# Redesigning a minibinder against MraZ

Our target is the transcriptional regulator MraZ from Mycobacteriales.

Target sequence: MFFGTFTPKLDDKGRLTLPAKFREELGEGLMVVKGQDRSLAVYPKAEFLVRAKKAAEASRTNPKARAFVRNLAASADEQNLDSQGRISVSVMHRDYAGLTKECVVIGNVDFIEIWDAESWADYSAEHEEDFSDGDDEVLATFL

Starting minibinder: SMEEELEKLTEEELNKLFDELVETAEDWQVLLNKMPVSKEFKEAFAEFVEELREARKKIRGLSKEEKIEVVEKYLEKYFKAVDLFKKE

This is the structural model for those sequences.
Amino acid sequence: MFFGTFTPKLDDKGRLTLPAKFREELGEGLMVVKGQDRSLAVYPKAEFLVRAKKAAEASRTNPKARAFVRNLAASADEQNLDSQGRISVSVMHRDYAGLTKECVVIGNVDFIEIWDAESWADYSAEHEEDFSDGDDEVLATFL
Amino acid sequence: SMEEELEKLTEEELNKLFDELVETAEDWQVLLNKMPVSKEFKEAFAEFVEELREARKKIRGLSKEEKIEVVEKYLEKYFKAVDLFKKE
């Protein structure tokens, strides 16, 4: 499981050193994909398979699930960590997420999120009021 | 039923639905090759994609009743493939 927030830097070759505590669960391979809200998502391959099975079931009846599968097929990047615990972030993924040198890496239990630091600050400030209300209709729908 | 829902579609809508099925299966083939699923499943799914591609070449020349039969057949095969994938 992945927890915590970290602020690594993207190097000149587009590589990002992941926190040491996240590397063990990625040791058998990982997938980098486009995430929500212009973020990137990094899944262990086993977790990606679990989610792919759910998407396949949803795609029986849901056109939006099919569009989601199309986007994954076009953009999912299979990797292994290098000897220094780094991933390579493709130009396509850097462009999608607007990544600059300053990144934020966030554990989201079963996967990792990668954000541009400024984008994360903007996202957090924009949604702070929604979370703090406690009875937001969107939160109630998800619970 | 599935047949009853398909009968409500025009021939052009049936052709489009089949194209979407083929494209969806092709997208899954790309993803499956990147995942830890069995070689046997990957090979069987690749054969299914090829069947879909061959059927796509022919479907526009079929009668409406024949289009419905082809679409129903391959949707059922796709759903069976989903069931097998969940067991991987």
């Amino acid at each position: 499981m992945f927890f915590g927030t970290f602020t690594p830097k993207l190097d000149d070759k587009g590589r990002l050193t992941l926190p040491a505590k996240f590397r063990e669960e990625l040791g058998e391979g990982l997938m980098v994909v486009k995430g929500q809200d212009r973020s990137l998502a990094v899944y262990p391959k086993a977790e990606f398979l679990v989610r792919a099975k759910k998407a396949a079931e949803a795609s029986r009846t849901n056109p939006k699930a099919r569009a989601f599968v199309r986007n994954l097929a076009a953009s999912a990047d299979e990797q292994n960590l290098d000897s220094q615990g780094r991933i390579s972030v493709s130009v396509m993924h850097r462009d999608y997420a607007g990544l600059t040198k300053e990144c934020v890496v966030i554990g989201n239990v079963d996967f990792i999120e990668i954000w541009d630091a400024e984008s994360w600050a903007d996202y957090s400030a924009e949604h702070e009021e929604d979370f703090s209300d406690g009875d937001d209709e969107v939160l109630a729908t998800f619970l | 039923s599935m047949e009853e829902e398909l009968e409500k579609l025009t021939e052009e809508e049936l052709n489009k639905l089949f194209d979407e099925l083929v494209e969806t299966a092709e997208d899954w083939q790309v993803l499956l090759n990147k995942m830890p699923v069995s070689k046997e499943f990957k090979e069987a799914f690749a054969e299914f994609v090829e069947e879909l591609r061959e059927a796509r070449k022919k479907i526009r020349g079929l009668s409406k009743e024949e289009k419905i039969e082809v679409v129903e057949k391959y949707l059922e095969k796709y759903f069976k493939a989903v069931d097998l994938f969940k067991k991987e």

Every structure and binding effect we discuss is a computed prediction rather than a measurement.

## 1. D83N

We begin on the binder's helix 4, where D83 forms a salt bridge with target R60 and sits near the like-charged target E57. If D83N is made, binding is predicted to be far poorer.

The mutant cannot be placed reliably on the target. Losing the attraction to R60 may cost more than escaping E57 saves. We keep the starting design.

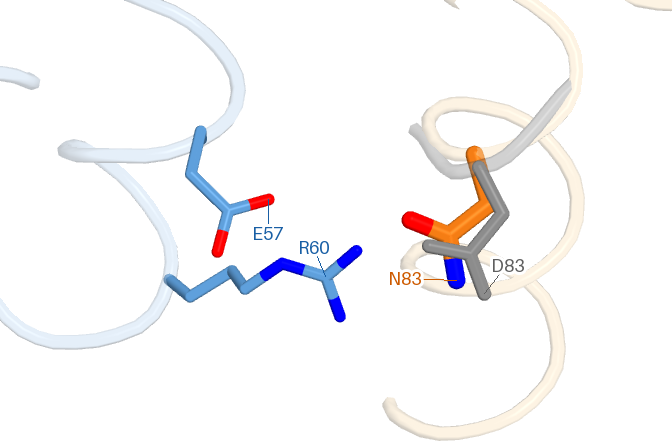
D83N laid onto the earlier design's pose, with the old side chain gray, the new one orange, and target E57 and R60 blue. Only one of the repeated predictions is pictured each time, with dashes for its possible hydrogen bonds; the discussion ignores those that don't recur across predictions.

## 2. F85M

On the same helix, F85 rests against target L49, A52, K53 and A56. With F85M, the binder is expected to grip the target far worse.

Again we get no trustworthy arrangement to inspect. Methionine is hydrophobic too, but its thin, flexible chain is probably a poor replacement for a broad ring. F85 stays.

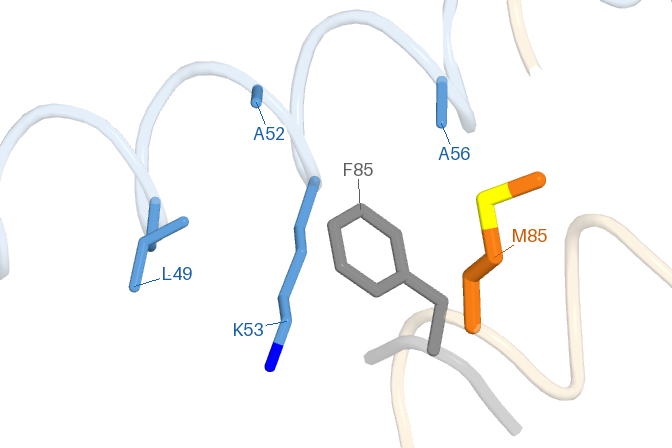
F85M beside target L49, A52, K53 and A56.

## 3. L75E

Binder L75, also on helix 4, has no steady contact with the target. The computed outcome of L75E is a more stable complex.

The glutamate forms a salt bridge with target R66. Binder T24 now leans on that arginine too, and binder D83 is no longer close to target E57. Giving an idle position a complementary charge plausibly explains the gain, and this becomes the best design so far.

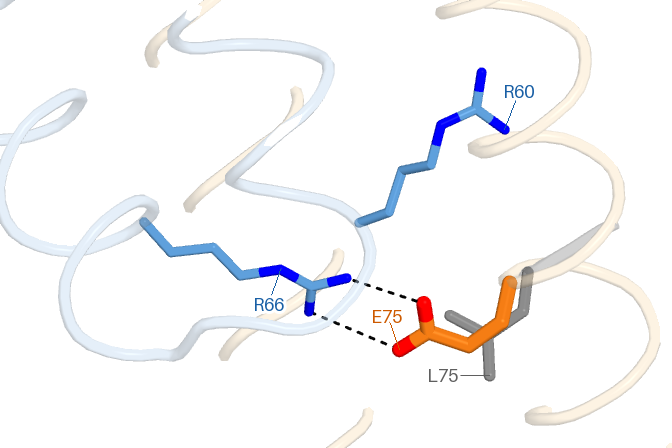
L75E with target R60 and R66.

## 4. M35L

In the loop after the binder's helix 2, M35 touches target F48, L49 and A52. If we make M35L, predicted binding is poorer than for the best design so far.

Leucine keeps F48 and L49 but loses A52. Elsewhere, binder T24 and W28 gain hydrogen bonds, while binder E75 and D83 lose their salt bridges. The branched side chain may shift how this binder sits, at the expense of those charge pairs. We set the mutant aside.

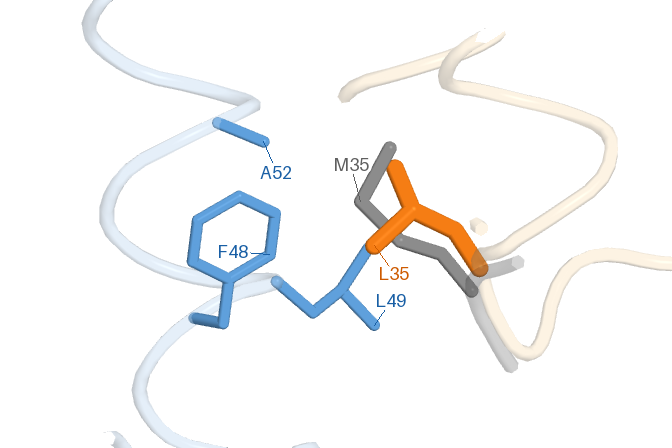
M35L near target F48, L49 and A52.

## 5. V82I

Back on helix 4, V82 lies against target A56 and R60. With V82I, the modelled binder grips the target better.

Isoleucine touches the same residues, so the contacts alone do not explain the gain; perhaps the extra carbon fits a little more snugly in this design. We carry V82I forward alongside L75E.

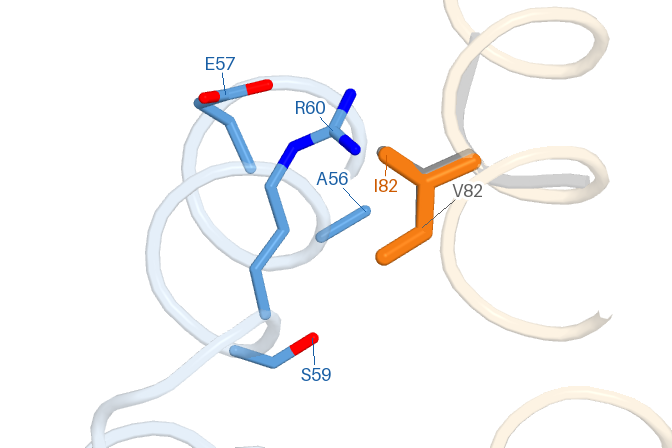
V82I with target A56, E57, S59 and R60.

## 6. S1D

At the binder's amino terminus, S1 makes no lasting contact with the target. S1D is predicted to leave the stability of the complex about unchanged.

The aspartate finds no partner either, presumably because it is too far from the interface. We keep serine.

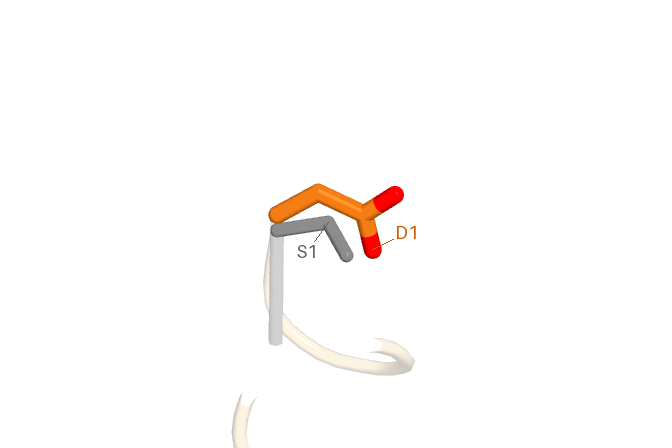
S1D, with no target residue close enough to draw.

## 7. D27A+K34M+M35L

On the binder's helix 2, D27 touches target V69, R70 and A73, forming a salt bridge with R70. Binder K34 meets target M31 and E78 and hydrogen-bonds to the backbone of target A76, while the loop's M35 covers target F48, L49 and A52. If D27A+K34M+M35L is made, binding is expected to be better.

A27 keeps V69 and R70, M34 keeps M31 and E78, and L35 keeps F48 and L49. The A76 bond goes, but the backbone of M34 now bonds to target K45. Target R70 trades its salt bridges with binder D27 and E23 for a hydrogen bond from binder T24.

A less charged face may suit this largely hydrophobic region, though we cannot divide the credit from this mutant. Remember that M35L alone was unfavorable. All three substitutions join the best design so far.

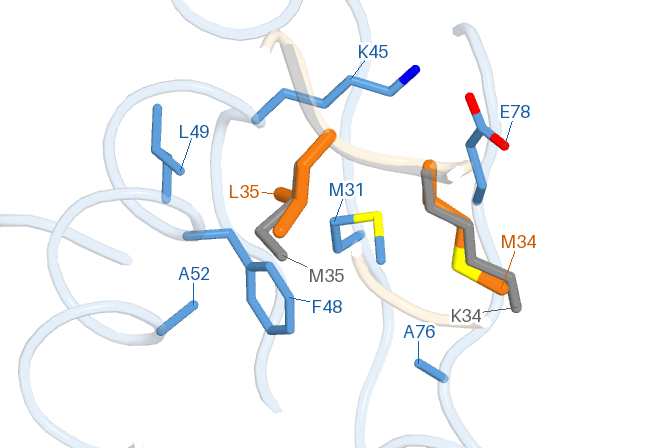
K34M+M35L among target M31, K45, F48, L49, A52, A76 and E78.

## 8. L35M

Binder L35 now sits against target F48 and L49, and L35M restores the original loop residue. The predicted outcome is a greatly destabilized complex.

No dependable binding arrangement emerges, so contacts cannot tell us why. Methionine was preferred earlier and leucine is preferred now, which suggests that the choice depends on the substitutions made since, perhaps neighboring M34. We hold on to leucine.

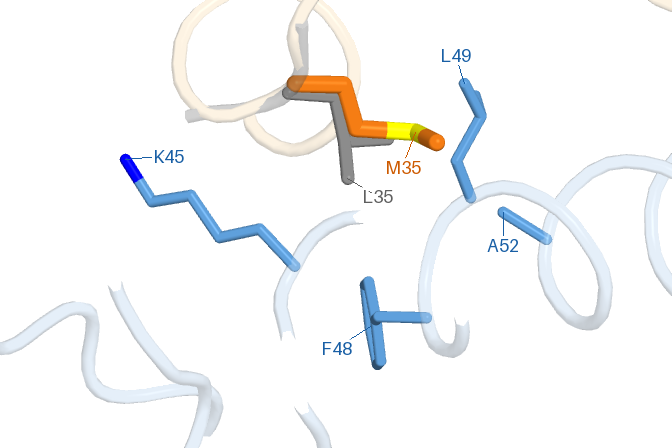
L35M laid onto the earlier design's pose, near target K45, F48, L49 and A52.

## 9. T24Q

On helix 2, binder T24 touches target R66 and hydrogen-bonds to target R70. With T24Q, the predicted grip is far worse.

Glutamine still meets R66 but loses the bond to R70. The salt bridge from binder E75 also goes, as do binder Y78's hydrogen bond to target S59 and binder A27's contact with target V69. The longer side chain probably unsettles this whole neighborhood. T24 stays.

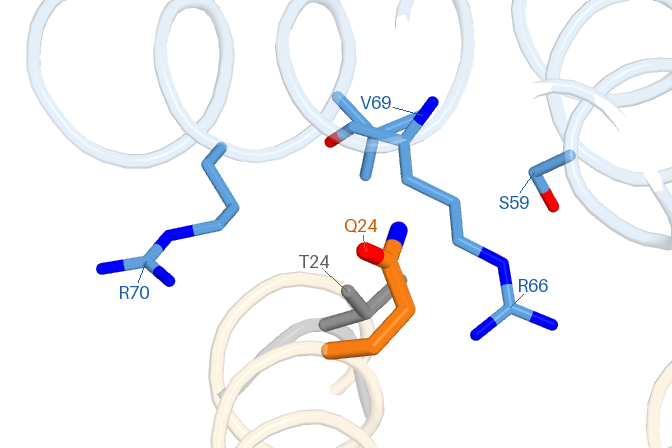
T24Q with target S59, R66, V69 and R70.

## 10. K86L

Near the end of helix 4, binder K86 forms a salt bridge with target E57 but lies close to the positive target R60. If K86L is made, computed binding is comparable.

Leucine settles against target K53 and E57, and binder F79 loses its backbone hydrogen bond to R60. New packing and less repulsion may roughly offset the lost polar interactions. The best design so far retains lysine.

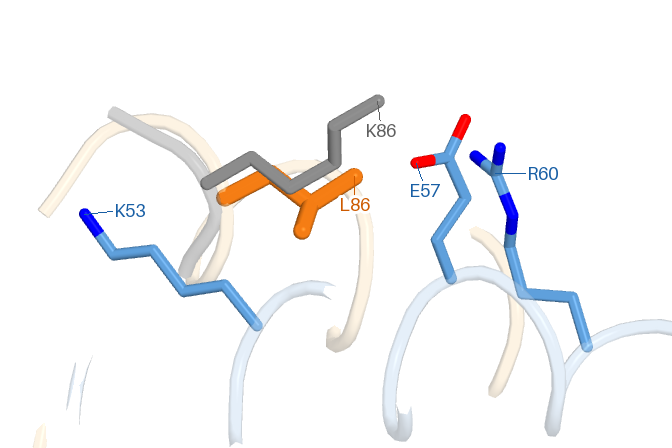
K86L beside target K53, E57 and R60.

## 11. T24S+E75R+E88D

Binder T24 engages target R66 and R70, binder E75 pairs with R66, and the binder's terminal E88 bonds through its backbone to target K53. With T24S+E75R+E88D, the binder is predicted to hold the target far less well.

S24 and D88 only graze the old partners, R75 has no steady contact, and binder Y78 lets go of target S59 and R66. A positive charge facing R66 is a natural suspect, but either shortened side chain could contribute. We adopt none of these substitutions.

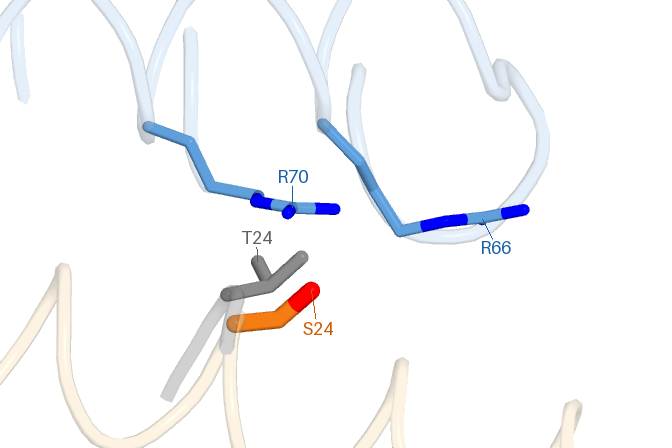
T24S with target R66 and R70.

## 12. L31M

On helix 2, binder L31 nestles against target F48, L72 and A73. The modelled outcome of L31M is a less stable complex.

The methionine keeps L72 and A73 but misses F48. Binder V30 also loses target A73, and binder F79 loses its backbone bond to target R60. Leucine's branched shape seems to fit this hydrophobic patch better, and it stays.

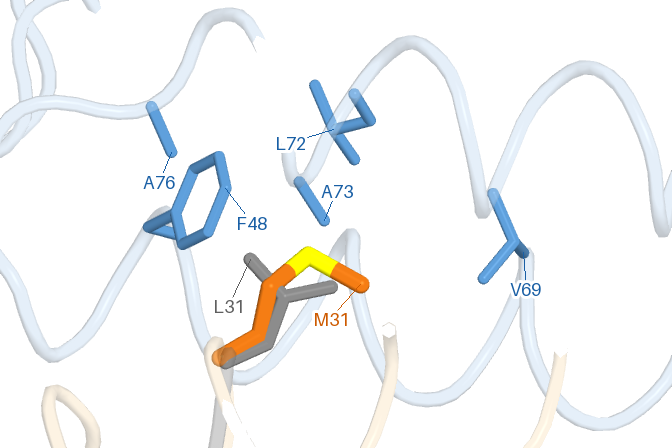
Binder L31M among target F48, V69, L72, A73 and A76.

## 13. W28L

One turn away, binder W28 spans target A52, A55, A56 and V69. If we make W28L, binding is expected to be poorer.

Leucine reaches only A56, and binder Y78 and F79 each give up some contact. The target's small alanines probably leave room that takes a large ring to fill. We keep tryptophan.

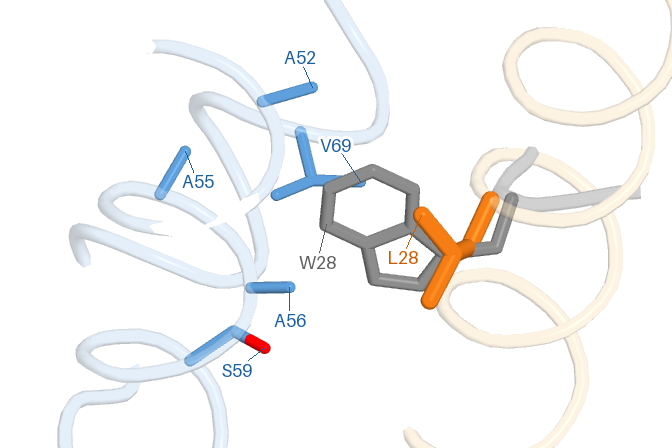
W28L with target A52, A55, A56, S59 and V69.

## 14. A27L+E75A+Y78W

Binder A27, on helix 2, touches target V69 and R70. On helix 4, E75 pairs with target R66, while Y78 rests on R66 and hydrogen-bonds to target S59. With A27L+E75A+Y78W, the computed grip is far worse.

The mutant's position on the target is too uncertain to read. Crowding at 27, a missing charge at 75 and a missing hydroxyl at 78 are all possible causes, and we cannot separate them. The best design so far stands.

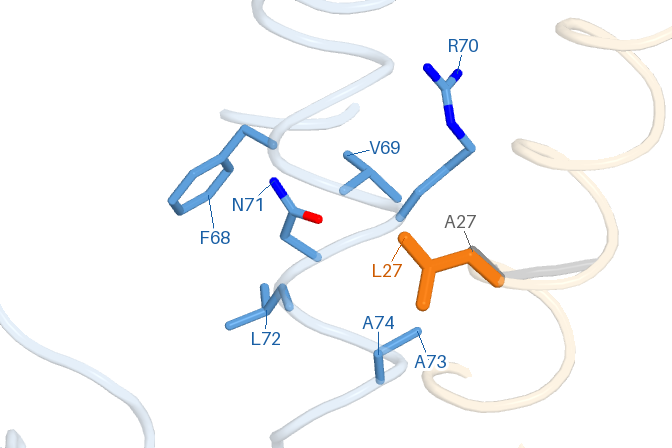
A27L laid onto the earlier design's pose, beside target F68, V69, R70, N71, L72, A73 and A74.

## 15. F85E

We return to F85 on helix 4, still covering target L49, A52, K53 and A56. F85E is predicted to destabilize the complex.

Glutamate touches only K53. Binder L84 moves in against K53 and A56, but binder K86 loses its salt bridge and binder M34 its backbone bond to target K45. Even with a lysine nearby, a negative charge apparently cannot replace the ring's hydrophobic coverage. We retain F85.

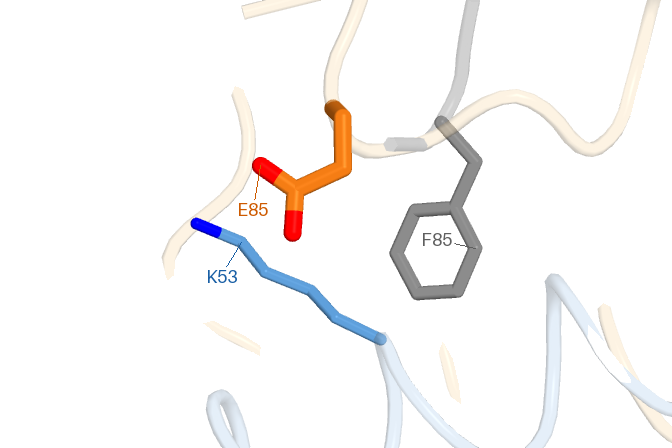
F85E beside target K53, with the old binder laid onto the new pose.

## 16. I82V

Binder I82, on helix 4, contacts target A56 and R60. If I82V restores the original residue, predicted binding is comparable.

Valine has the same partners. The extra carbon helped earlier, so its value seems to depend on the rest of the binder in a way the contacts do not reveal. Isoleucine remains.

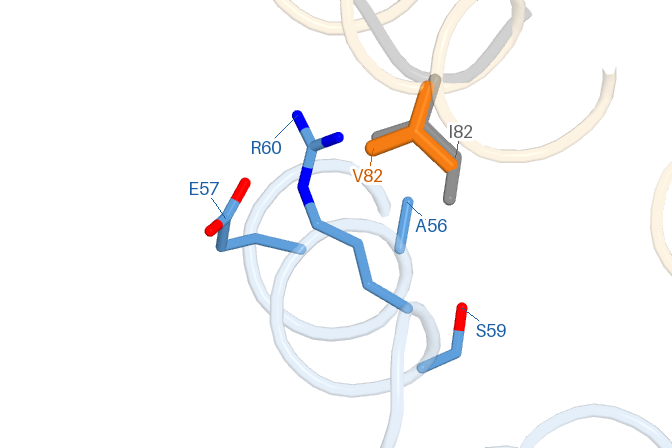
I82V with target A56, E57, S59 and R60.

## What MraZ wants from a binder

Our best design overall is D27A+K34M+M35L+L75E+V82I. It is predicted to bind far better than the starting design, and its interface is modelled with confidence.

Final sequence: SMEEELEKLTEEELNKLFDELVETAEAWQVLLNMLPVSKEFKEAFAEFVEELREARKKIRGLSKEEKIEVVEKYEEKYFKAIDLFKKE

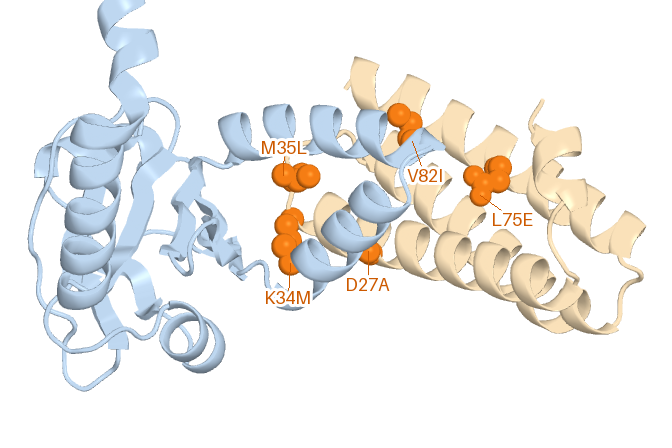
The whole final complex, with the target pale blue, the binder pale orange, and side chains that differ from the start as orange spheres.

So what do we take home? First, the predictions favor a hydrophobic center with particular shapes. That means large aromatic rings at binder 28 and 85, over target A52 and A56, and leucine at binder 31, against target F48 and L72. Leucine is also favored at binder 35, but we see that only in a design that also carries A27, M34 and I82.

Second, they favor partners for the target's arginines: binder E75 for R66, binder D83 for R60, and a compact threonine at binder 24 that touches R66 and bonds to R70. There is more freedom at binder 82, where valine or isoleucine serves in the final design, and at 86, which accepts lysine or leucine.

Finally, the predictions argue against giving up the rings at binder 28 and 85, neutralizing D83, lengthening T24 to glutamine, or treating methionine and leucine as interchangeable. They also caution us against judging a substitution in only one setting, because its effect can reverse when other positions change.